# Side-chain swaps in a minibinder for a Thermaurantimonas aggregans thioesterase

The target is a thioesterase from Thermaurantimonas aggregans, or possibly one domain of it: MEISKEELLRKFNERSRTTLMDTLHIQYTDVGPDYLVAEMPVGPQVHQPYGVLHGGATAALAESVGSAASALHIDRNTQQVYGIEISCNHLRSISEGKVVATAKAIHLGRSTHLWEIEVRDTEGKLISHCKLTNMVVSKRN

The starting binder has 68 residues: STFSFKGMSPRNVVIMIYDVYFGDQNADEIAAIVKGNGKDVAAELKRMAKNFPKEDKELAKRVLELAQ

Modelled complex:
């Protein structure tokens, strides 16, 4: 049995309204059981002083897509996900267009999720390689 | 544009059904999806529904009755 990718992506993008993801114009564009894809436009709003994509904006994109991907694997009525560490290696500069971040699961444990995030331009060139560690905790209600 | 539940745990299937479909409150639609994914998914929905908000608990009860 299957579910609609379009409806699931709509839910992710609706949750992004009035958040940092909305501010950065991050949109979720593809989803599967162990991956999530998002894109972010590159322009003056995310430049660092020398006119290329700010490494911090890339880190925000990577954290966003990795944390949203973790949400596919928790019961939101009993659990929460918190990012506890992100590492990003910024390997290539880009000044315009858009970047595409793909989060793919390395490990989906009971209390720890580990995501690899590759950030690429539209030609497939690697801009940044990131890893995100999320902690899964029980809610108190 | 769909993706398959193949290889997913019953828990992950319930998480996705809840996130995508429970907001629409269409018990017949949800029951068809649950029935199509087997008794392990139905059992997991019953277990997880204990922690749902009241409205969603009632929906899950109707879904489980329809999915038998």
């Amino acid at each position: 049995m299957e579910i609609s990718k379009e409806e699931l992506l709509r839910k992710f993008n609706e949750r992004s309204r009035t958040t940092l993801m909305d501010t950065l114009h991050i949109q979720y564009t593809d989803v599967g059981p162990d991956y999530l894809v998002a894109e972010m436009p590159v322009g003056p709003q995310v430049h660092q002083p020398y006119g290329v994509l700010h490494g911090g904006a890339t880190a925000a994109l990577a954290e966003s897509v990795g944390s949203a991907a973790s949400a596919l694997h928790i019961d939101r009525n009993t659990q929460q996900v918190y990012g506890i560490e992100i590492s990003c290696n910024h390997l290539r500069s880009i000044s315009e267009g858009k970047v595409v971040a793909t989060a793919k699961a390395i490990h989906l444990g009971r209390s720890t999720h580990l995501w690899e995030i590759e950030v690429r331009d539209t030609e497939g060139k690697l801009i940044s390689h990131c890893k995100l560690t999320n902690m899964v905790v029980s809610k108190r209600n | 544009s769909t993706f398959s539940f193949k290889g997913m745990s019953p828990r992950n299937v319930v998480i996705m059904i809840y996130d995508v479909y429970f907001g629409d409150q269409n018990a017949d639609e949800i029951a068809a999806i649950v029935k199509g994914n087997g008794k392990d998914v139905a059992a997991e929905l019953k277990r997880m529904a204990k922690n749902f908000p009241k409205e969603d608990k009632e929906l899950a009860k109707r879904v489980l009755e329809l999915a038998q």

The site includes the target's N-terminal segment and adjoining helix, the stretch from Val31 to Pro33, and the region from Ala71 to Gln79. The binder's N-terminal loop pairs with the target's N-terminus through backbone hydrogen bonds, and its first helix supplies much of the remaining interface. All structures and outcomes here come from computation, not experiment.

## 1. Position 19

Checked in silico, arginine in place of the binder's Asp19 looks like an upgrade. Aspartate forms salt bridges with target Arg15 and Arg76. Arginine puts like charge beside both, but it also reaches target Ala71, resting against it and hydrogen bonding to its backbone. That new anchor may outweigh the repulsion. This variant becomes the running best.

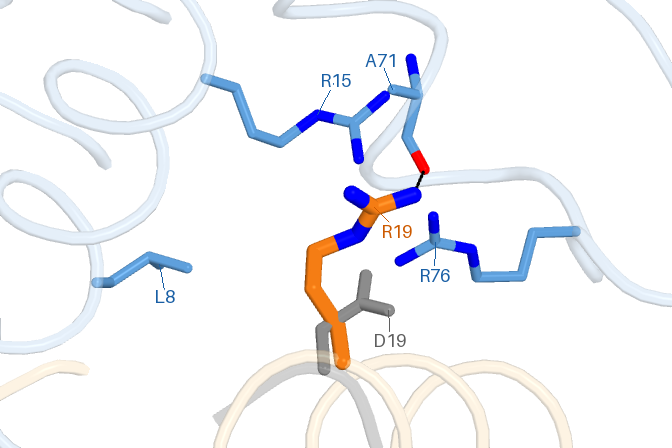
Arginine in place of Asp19 near target Leu8, Arg15, Ala71 and Arg76, with the old side chain gray, the new one orange and target residues blue. These views use one predicted model apiece and draw its polar contacts as dashes; some don't hold up in repeat predictions, and the text doesn't count them.

## 2. Position 48

Versus the running best, lysine in place of Met48 is predicted to bind far worse. Methionine, in the binder's third helix, lies against target Asp75. Although lysine might seem a natural partner for aspartate, the variant has no reliably modelled complex, so methionine's nonpolar bulk may matter more than a charge pair.

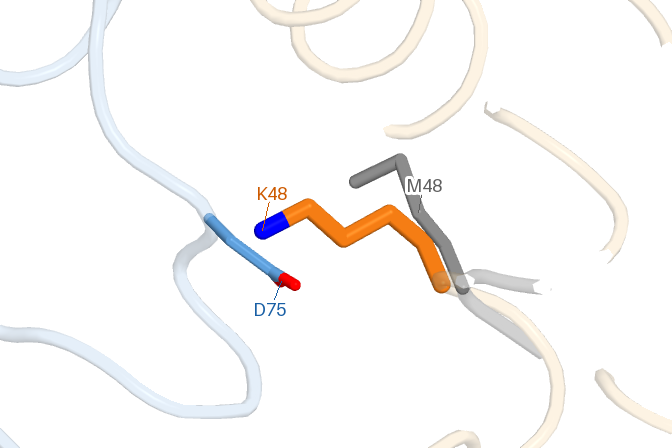
Lysine in place of Met48, beside target Asp75.

## 3. Position 28

If glutamate is put in place of Asp28, predicted binding is comparable. Neither residue keeps steady contact with the target from this spot in the binder's second helix, and the charge is unchanged. The running best keeps aspartate.

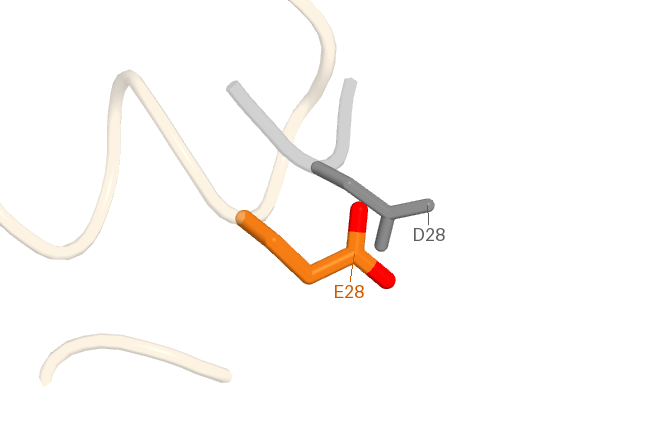
Glutamate in place of Asp28, with no target residue close enough to show.

## 4. Position 48

Modelled with valine in place of Met48, the binder looks much weaker. No dependable binding arrangement emerges. Valine is nonpolar, but short and less suited to helices. Taken with the lysine result, this suggests that the position beside target Asp75 needs both length and nonpolar character. Methionine stays.

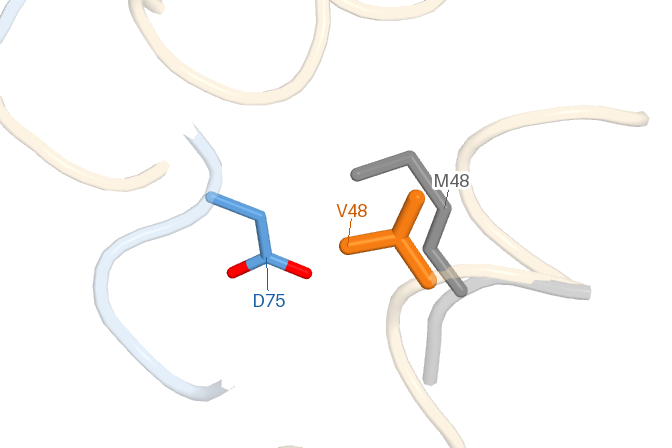
Valine in place of Met48, beside target Asp75.

## 5. Positions 23 and 52

Against the running best, tryptophan in place of Gly23 together with tyrosine in place of Phe52 is predicted to bind far better. Glycine makes no steady contact, whereas tryptophan lies against target Arg15, where an aromatic ring can favorably meet the positive charge. Tyr52, like phenylalanine, only grazes target Asn77. The contacts point toward tryptophan, but neither swap is tested alone. Both are carried forward.

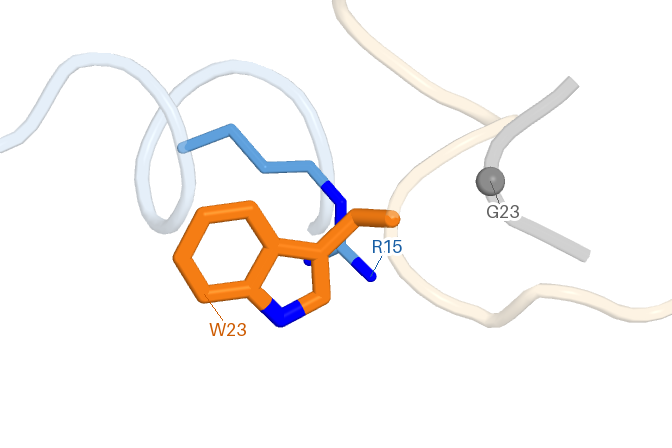
Tryptophan in place of Gly23, beside target Arg15.

## 6. Position 53

With leucine in place of Pro53, binding is expected to be far poorer. This binder loop residue only brushes target Asn77, so its contacts do not explain why the variant cannot be placed reliably. Proline's rigidity may help shape the loop.

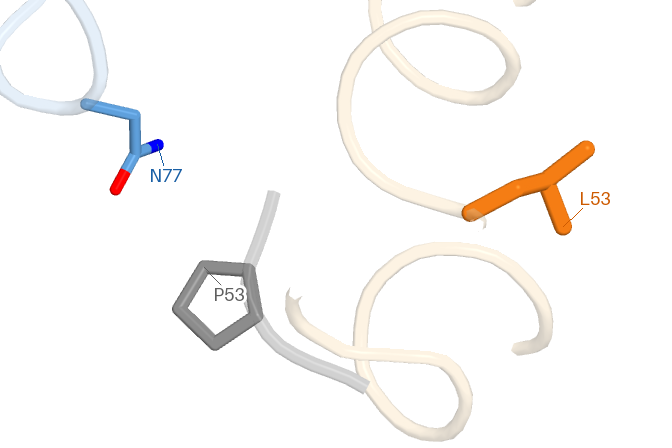
Leucine in place of Pro53 near target Asn77, overlaid on the earlier design's pose.

## 7. Position 5

In silico, lysine in place of Phe5 looks like a large downgrade. Phenylalanine, in the binder's N-terminal loop, sits against target Ile3. Lysine brings a charge to that hydrophobic contact, which may be why no convincing complex is found.

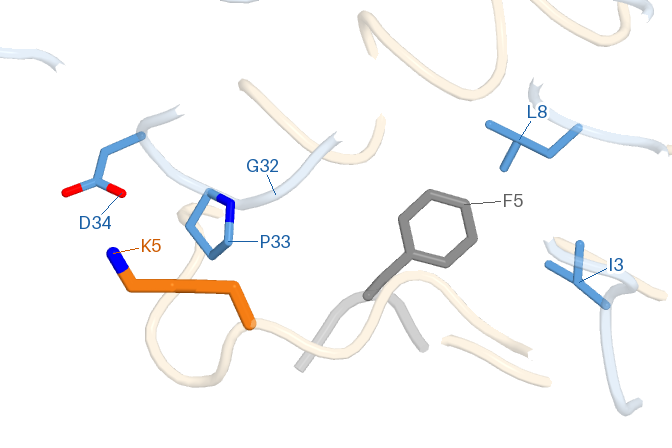
Lysine in place of Phe5 near target Ile3, Leu8 and Pro33, overlaid on the earlier design's pose.

## 8. Position 32

Compared with the running best, isoleucine in place of Ala32 is predicted to bind much worse. Alanine only just reaches target Met1, and the variant's placement is uncertain. So light a contact explains little, though isoleucine's branching close to the backbone may sit poorly in the binder's second helix.

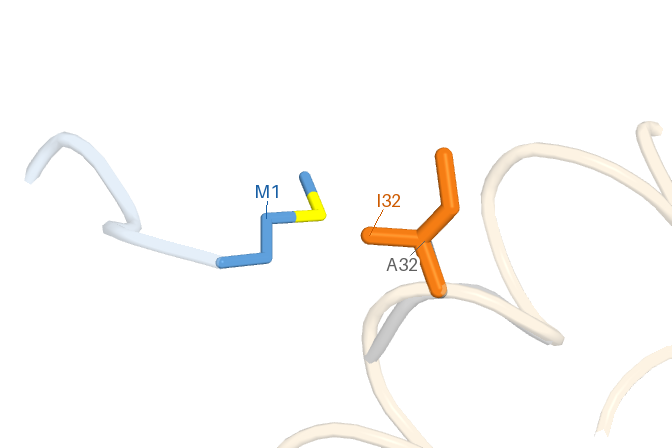
Isoleucine in place of Ala32 near target Met1, overlaid on the earlier design's pose.

## 9. Positions 20 and 24

If alanine goes in place of Val20 and arginine in place of Asp24, predicted binding is far poorer. In the running best, Val20 nestles against target Lys11 and Phe12, and Asp24 forms salt bridges with target Lys11 and Arg15. The variant yields no trustworthy complex. Reduced packing, charge repulsion or both could be responsible.

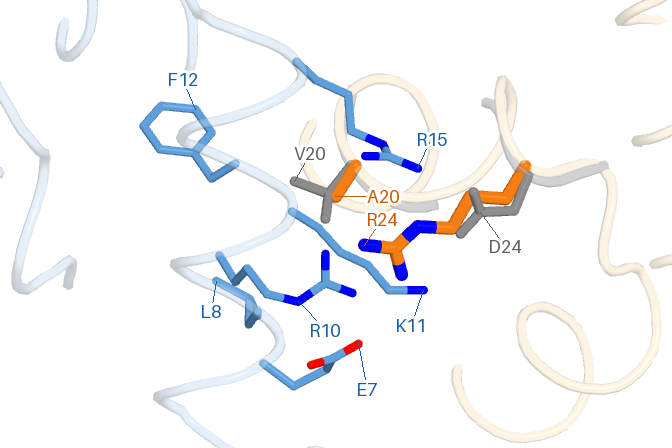
Alanine in place of Val20 and arginine in place of Asp24 near target Lys11, Phe12 and Arg15, overlaid on the earlier design's pose.

## 10. Positions 23 and 58

Checked computationally, tyrosine in place of Trp23 with lysine in place of Glu58 looks like a major downgrade. Tyrosine still rests on target Arg15, and neither residue at binder position 58 steadily touches the target. The smaller ring may cover the arginine less well, or the charge reversal may disturb the binder's fourth helix. The contacts do not settle which.

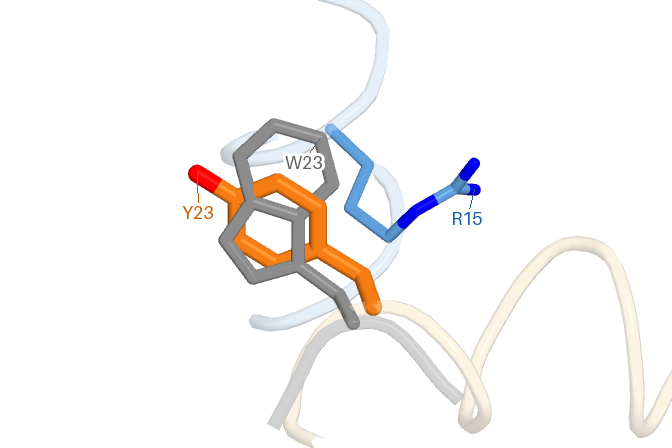
Tyrosine in place of Trp23, beside target Arg15.

## 11. Positions 11 and 32

Versus the running best, glutamine in place of Arg11 plus phenylalanine in place of Ala32 is predicted to bind about equally well. Glutamine gives up arginine's hydrogen bonds to target Gln79 and the backbone of target His73, while phenylalanine gains a fuller contact with target Met1. These effects may cancel, or both may be small. Since phenylalanine fits, size alone is unlikely to explain the isoleucine result at position 32. Neither swap is kept.

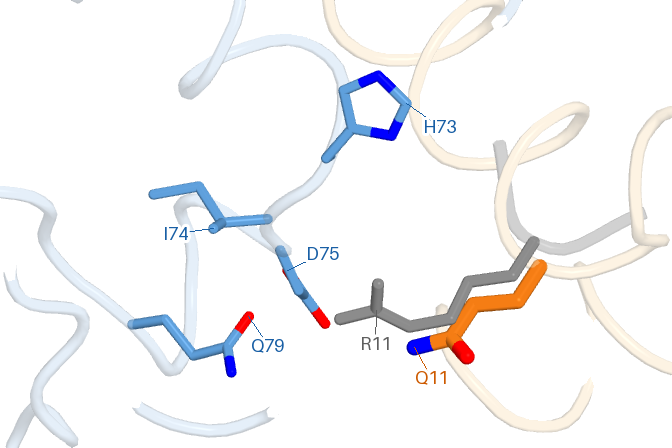
Glutamine in place of Arg11, near target His73, Ile74, Asp75 and Gln79.

## 12. Positions 3 and 12

With tryptophan in place of Phe3 and glutamine in place of Asn12, binding is expected to be much poorer. Tryptophan keeps the backbone pairing with target Ile3 and the contacts with Lys5, Leu8 and Val31, and also reaches Gly32 and Pro33. Glutamine adds a hydrogen bond to the target's Pro33 backbone. However, binder Ile15 loses target Leu72, and binder Val20 loses target Lys11 and Phe12, suggesting that the first helix is nudged out of position.

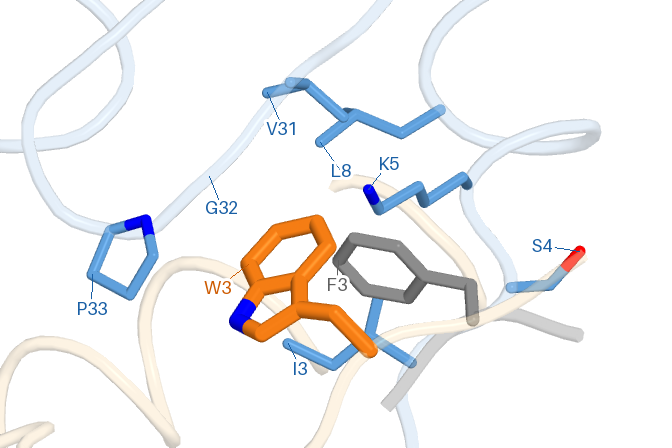
Tryptophan in place of Phe3, among target Ile3, Lys5, Leu8, Val31 and Pro33.

## 13. Positions 11 and 21

Modelled together, isoleucine in place of Arg11 and glutamine in place of Tyr21 look like a large downgrade. The pair removes arginine's hydrogen bonding to target His73 and Gln79, along with the ring that lies against target Lys11. No reliable complex is predicted, and this variant cannot separate the two effects.

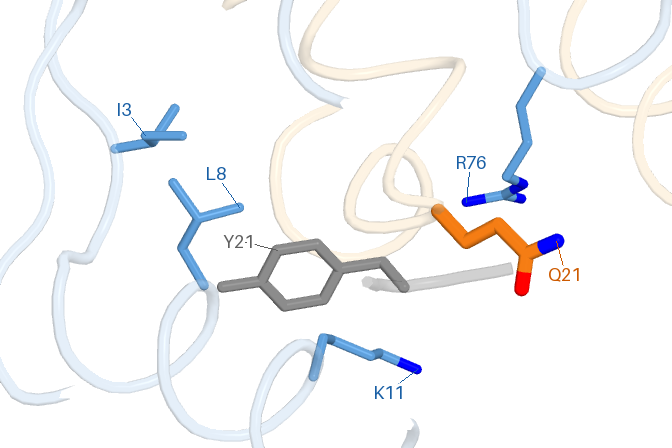
Glutamine in place of Tyr21, near target Ile3, Leu8, Lys11 and Arg76.

## 14. Position 8

Relative to the running best, glutamate in place of Met8 is predicted to bind far worse. Methionine reaches from the binder's N-terminal loop onto target Pro33. That nonpolar ring offers a carboxylate no partner, and target Asp34 is nearby, which may explain why the model finds no settled arrangement.

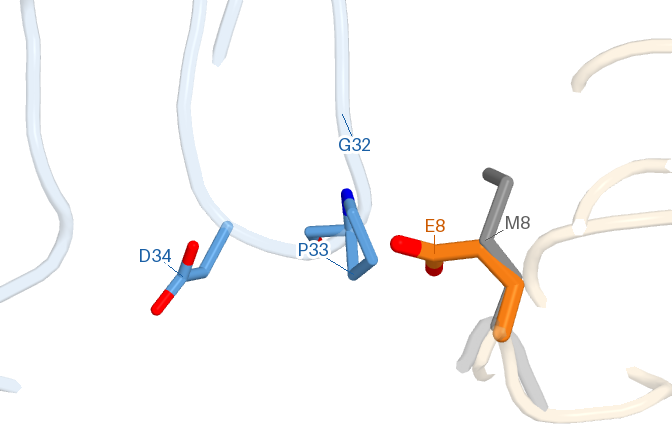
Glutamate in place of Met8 near target Gly32, Pro33 and Asp34, overlaid on the earlier design's pose.

## 15. Position 11

If isoleucine alone is put in place of Arg11, predicted binding is far poorer. Again there is no dependable complex, so this swap could account for variant 13 by itself. Glutamine also loses the hydrogen bonds to target His73 and Gln79 yet is tolerated alongside Phe32, so isoleucine's branched, nonpolar side chain may be the greater problem.

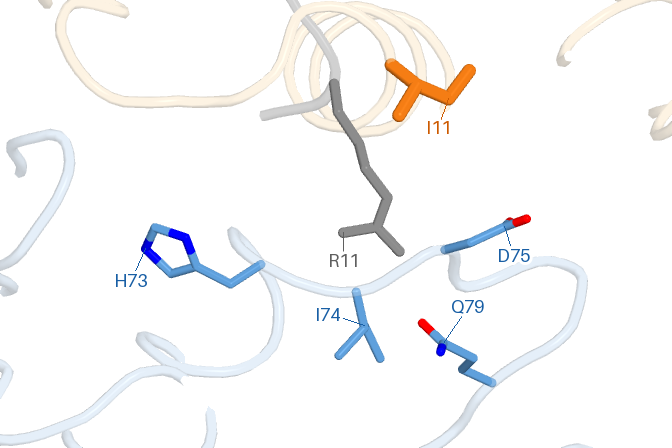
Isoleucine in place of Arg11, near target His73, Ile74, Asp75 and Gln79.

## 16. Position 12

Checked in silico on its own, glutamine in place of Asn12 looks like an upgrade. Asparagine only skims target Leu72 and His73. Glutamine, one carbon longer, fits against target Pro33 and His73 and hydrogen bonds to both, using the backbone of Pro33. The added reach probably explains the gain, and the result implicates Trp3 in the predicted loss in variant 12. Glutamine joins the running best.

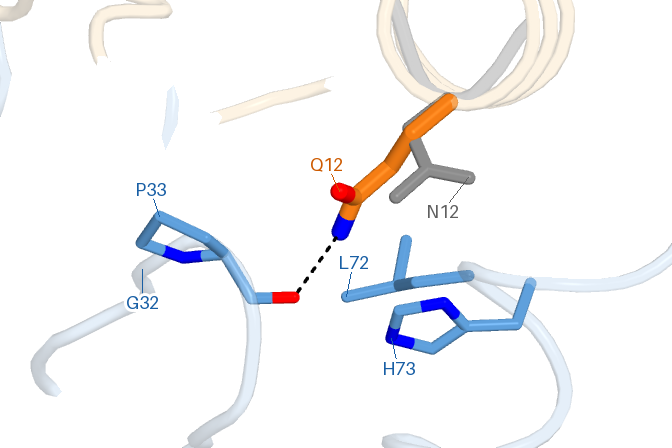
Glutamine in place of Asn12, near target Gly32, Pro33, Leu72 and His73.

## 17. Position 29

Against the running best, valine in place of Glu29 is predicted to bind much worse. Glutamate, in the binder's second helix, forms a salt bridge with target Lys11. Valine cannot supply that charge and is less comfortable in a helix; either could explain the lack of a reliably placed complex. Glutamate stays.

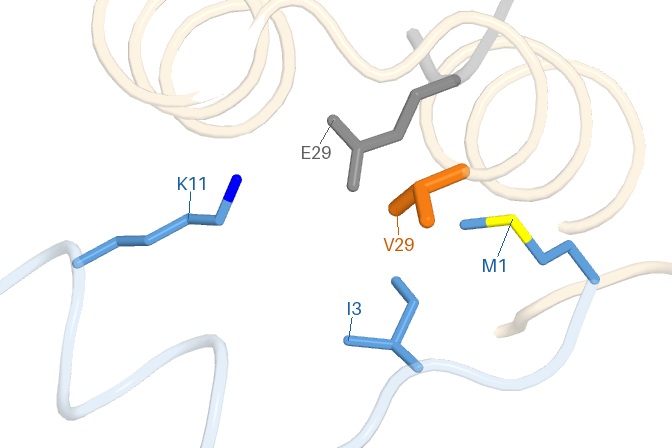
Valine in place of Glu29 near target Met1, Ile3 and Lys11, overlaid on the earlier design's pose.

## What the target wants from a binder

The best design overall is variant 16, which carries Gln12, Arg19, Trp23 and Tyr52: STFSFKGMSPRQVVIMIYRVYFWDQNADEIAAIVKGNGKDVAAELKRMAKNYPKEDKELAKRVLELAQ

Its interface is modelled with confidence, and it is predicted to bind far better than the starting design.

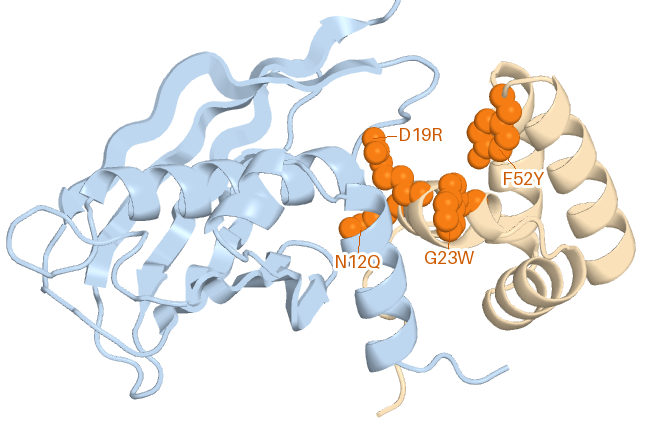
The final complex, with the target pale blue, the binder pale orange and the side chains that differ from the start as orange spheres.

Around target Ile3, Leu8 and Pro33, the predictions favor backbone pairing backed by nonpolar side chains: the binder's Phe3, Phe5 and Met8. Near target Ala71, His73 and Gln79, they favor long hydrogen-bonding side chains, namely Arg11, Gln12 and Arg19. The best design meets target Lys11 and Arg15 with the acids Asp24 and Glu29 and the packing of Val20, Tyr21 and Trp23, though only Glu29 is tested alone. Met48 beside target Asp75 and the loop residue Pro53 are also worth keeping.

The predictions disfavor lysine at binder positions 5 and 48, glutamate at 8, probably tryptophan at 3, and the branched valine or isoleucine swaps tried at helix positions 11, 29, 32 and 48. Charge matching alone is a poor guide: beside the target's arginines, they prefer an arginine at position 19 that reaches the target backbone over an aspartate that forms salt bridges.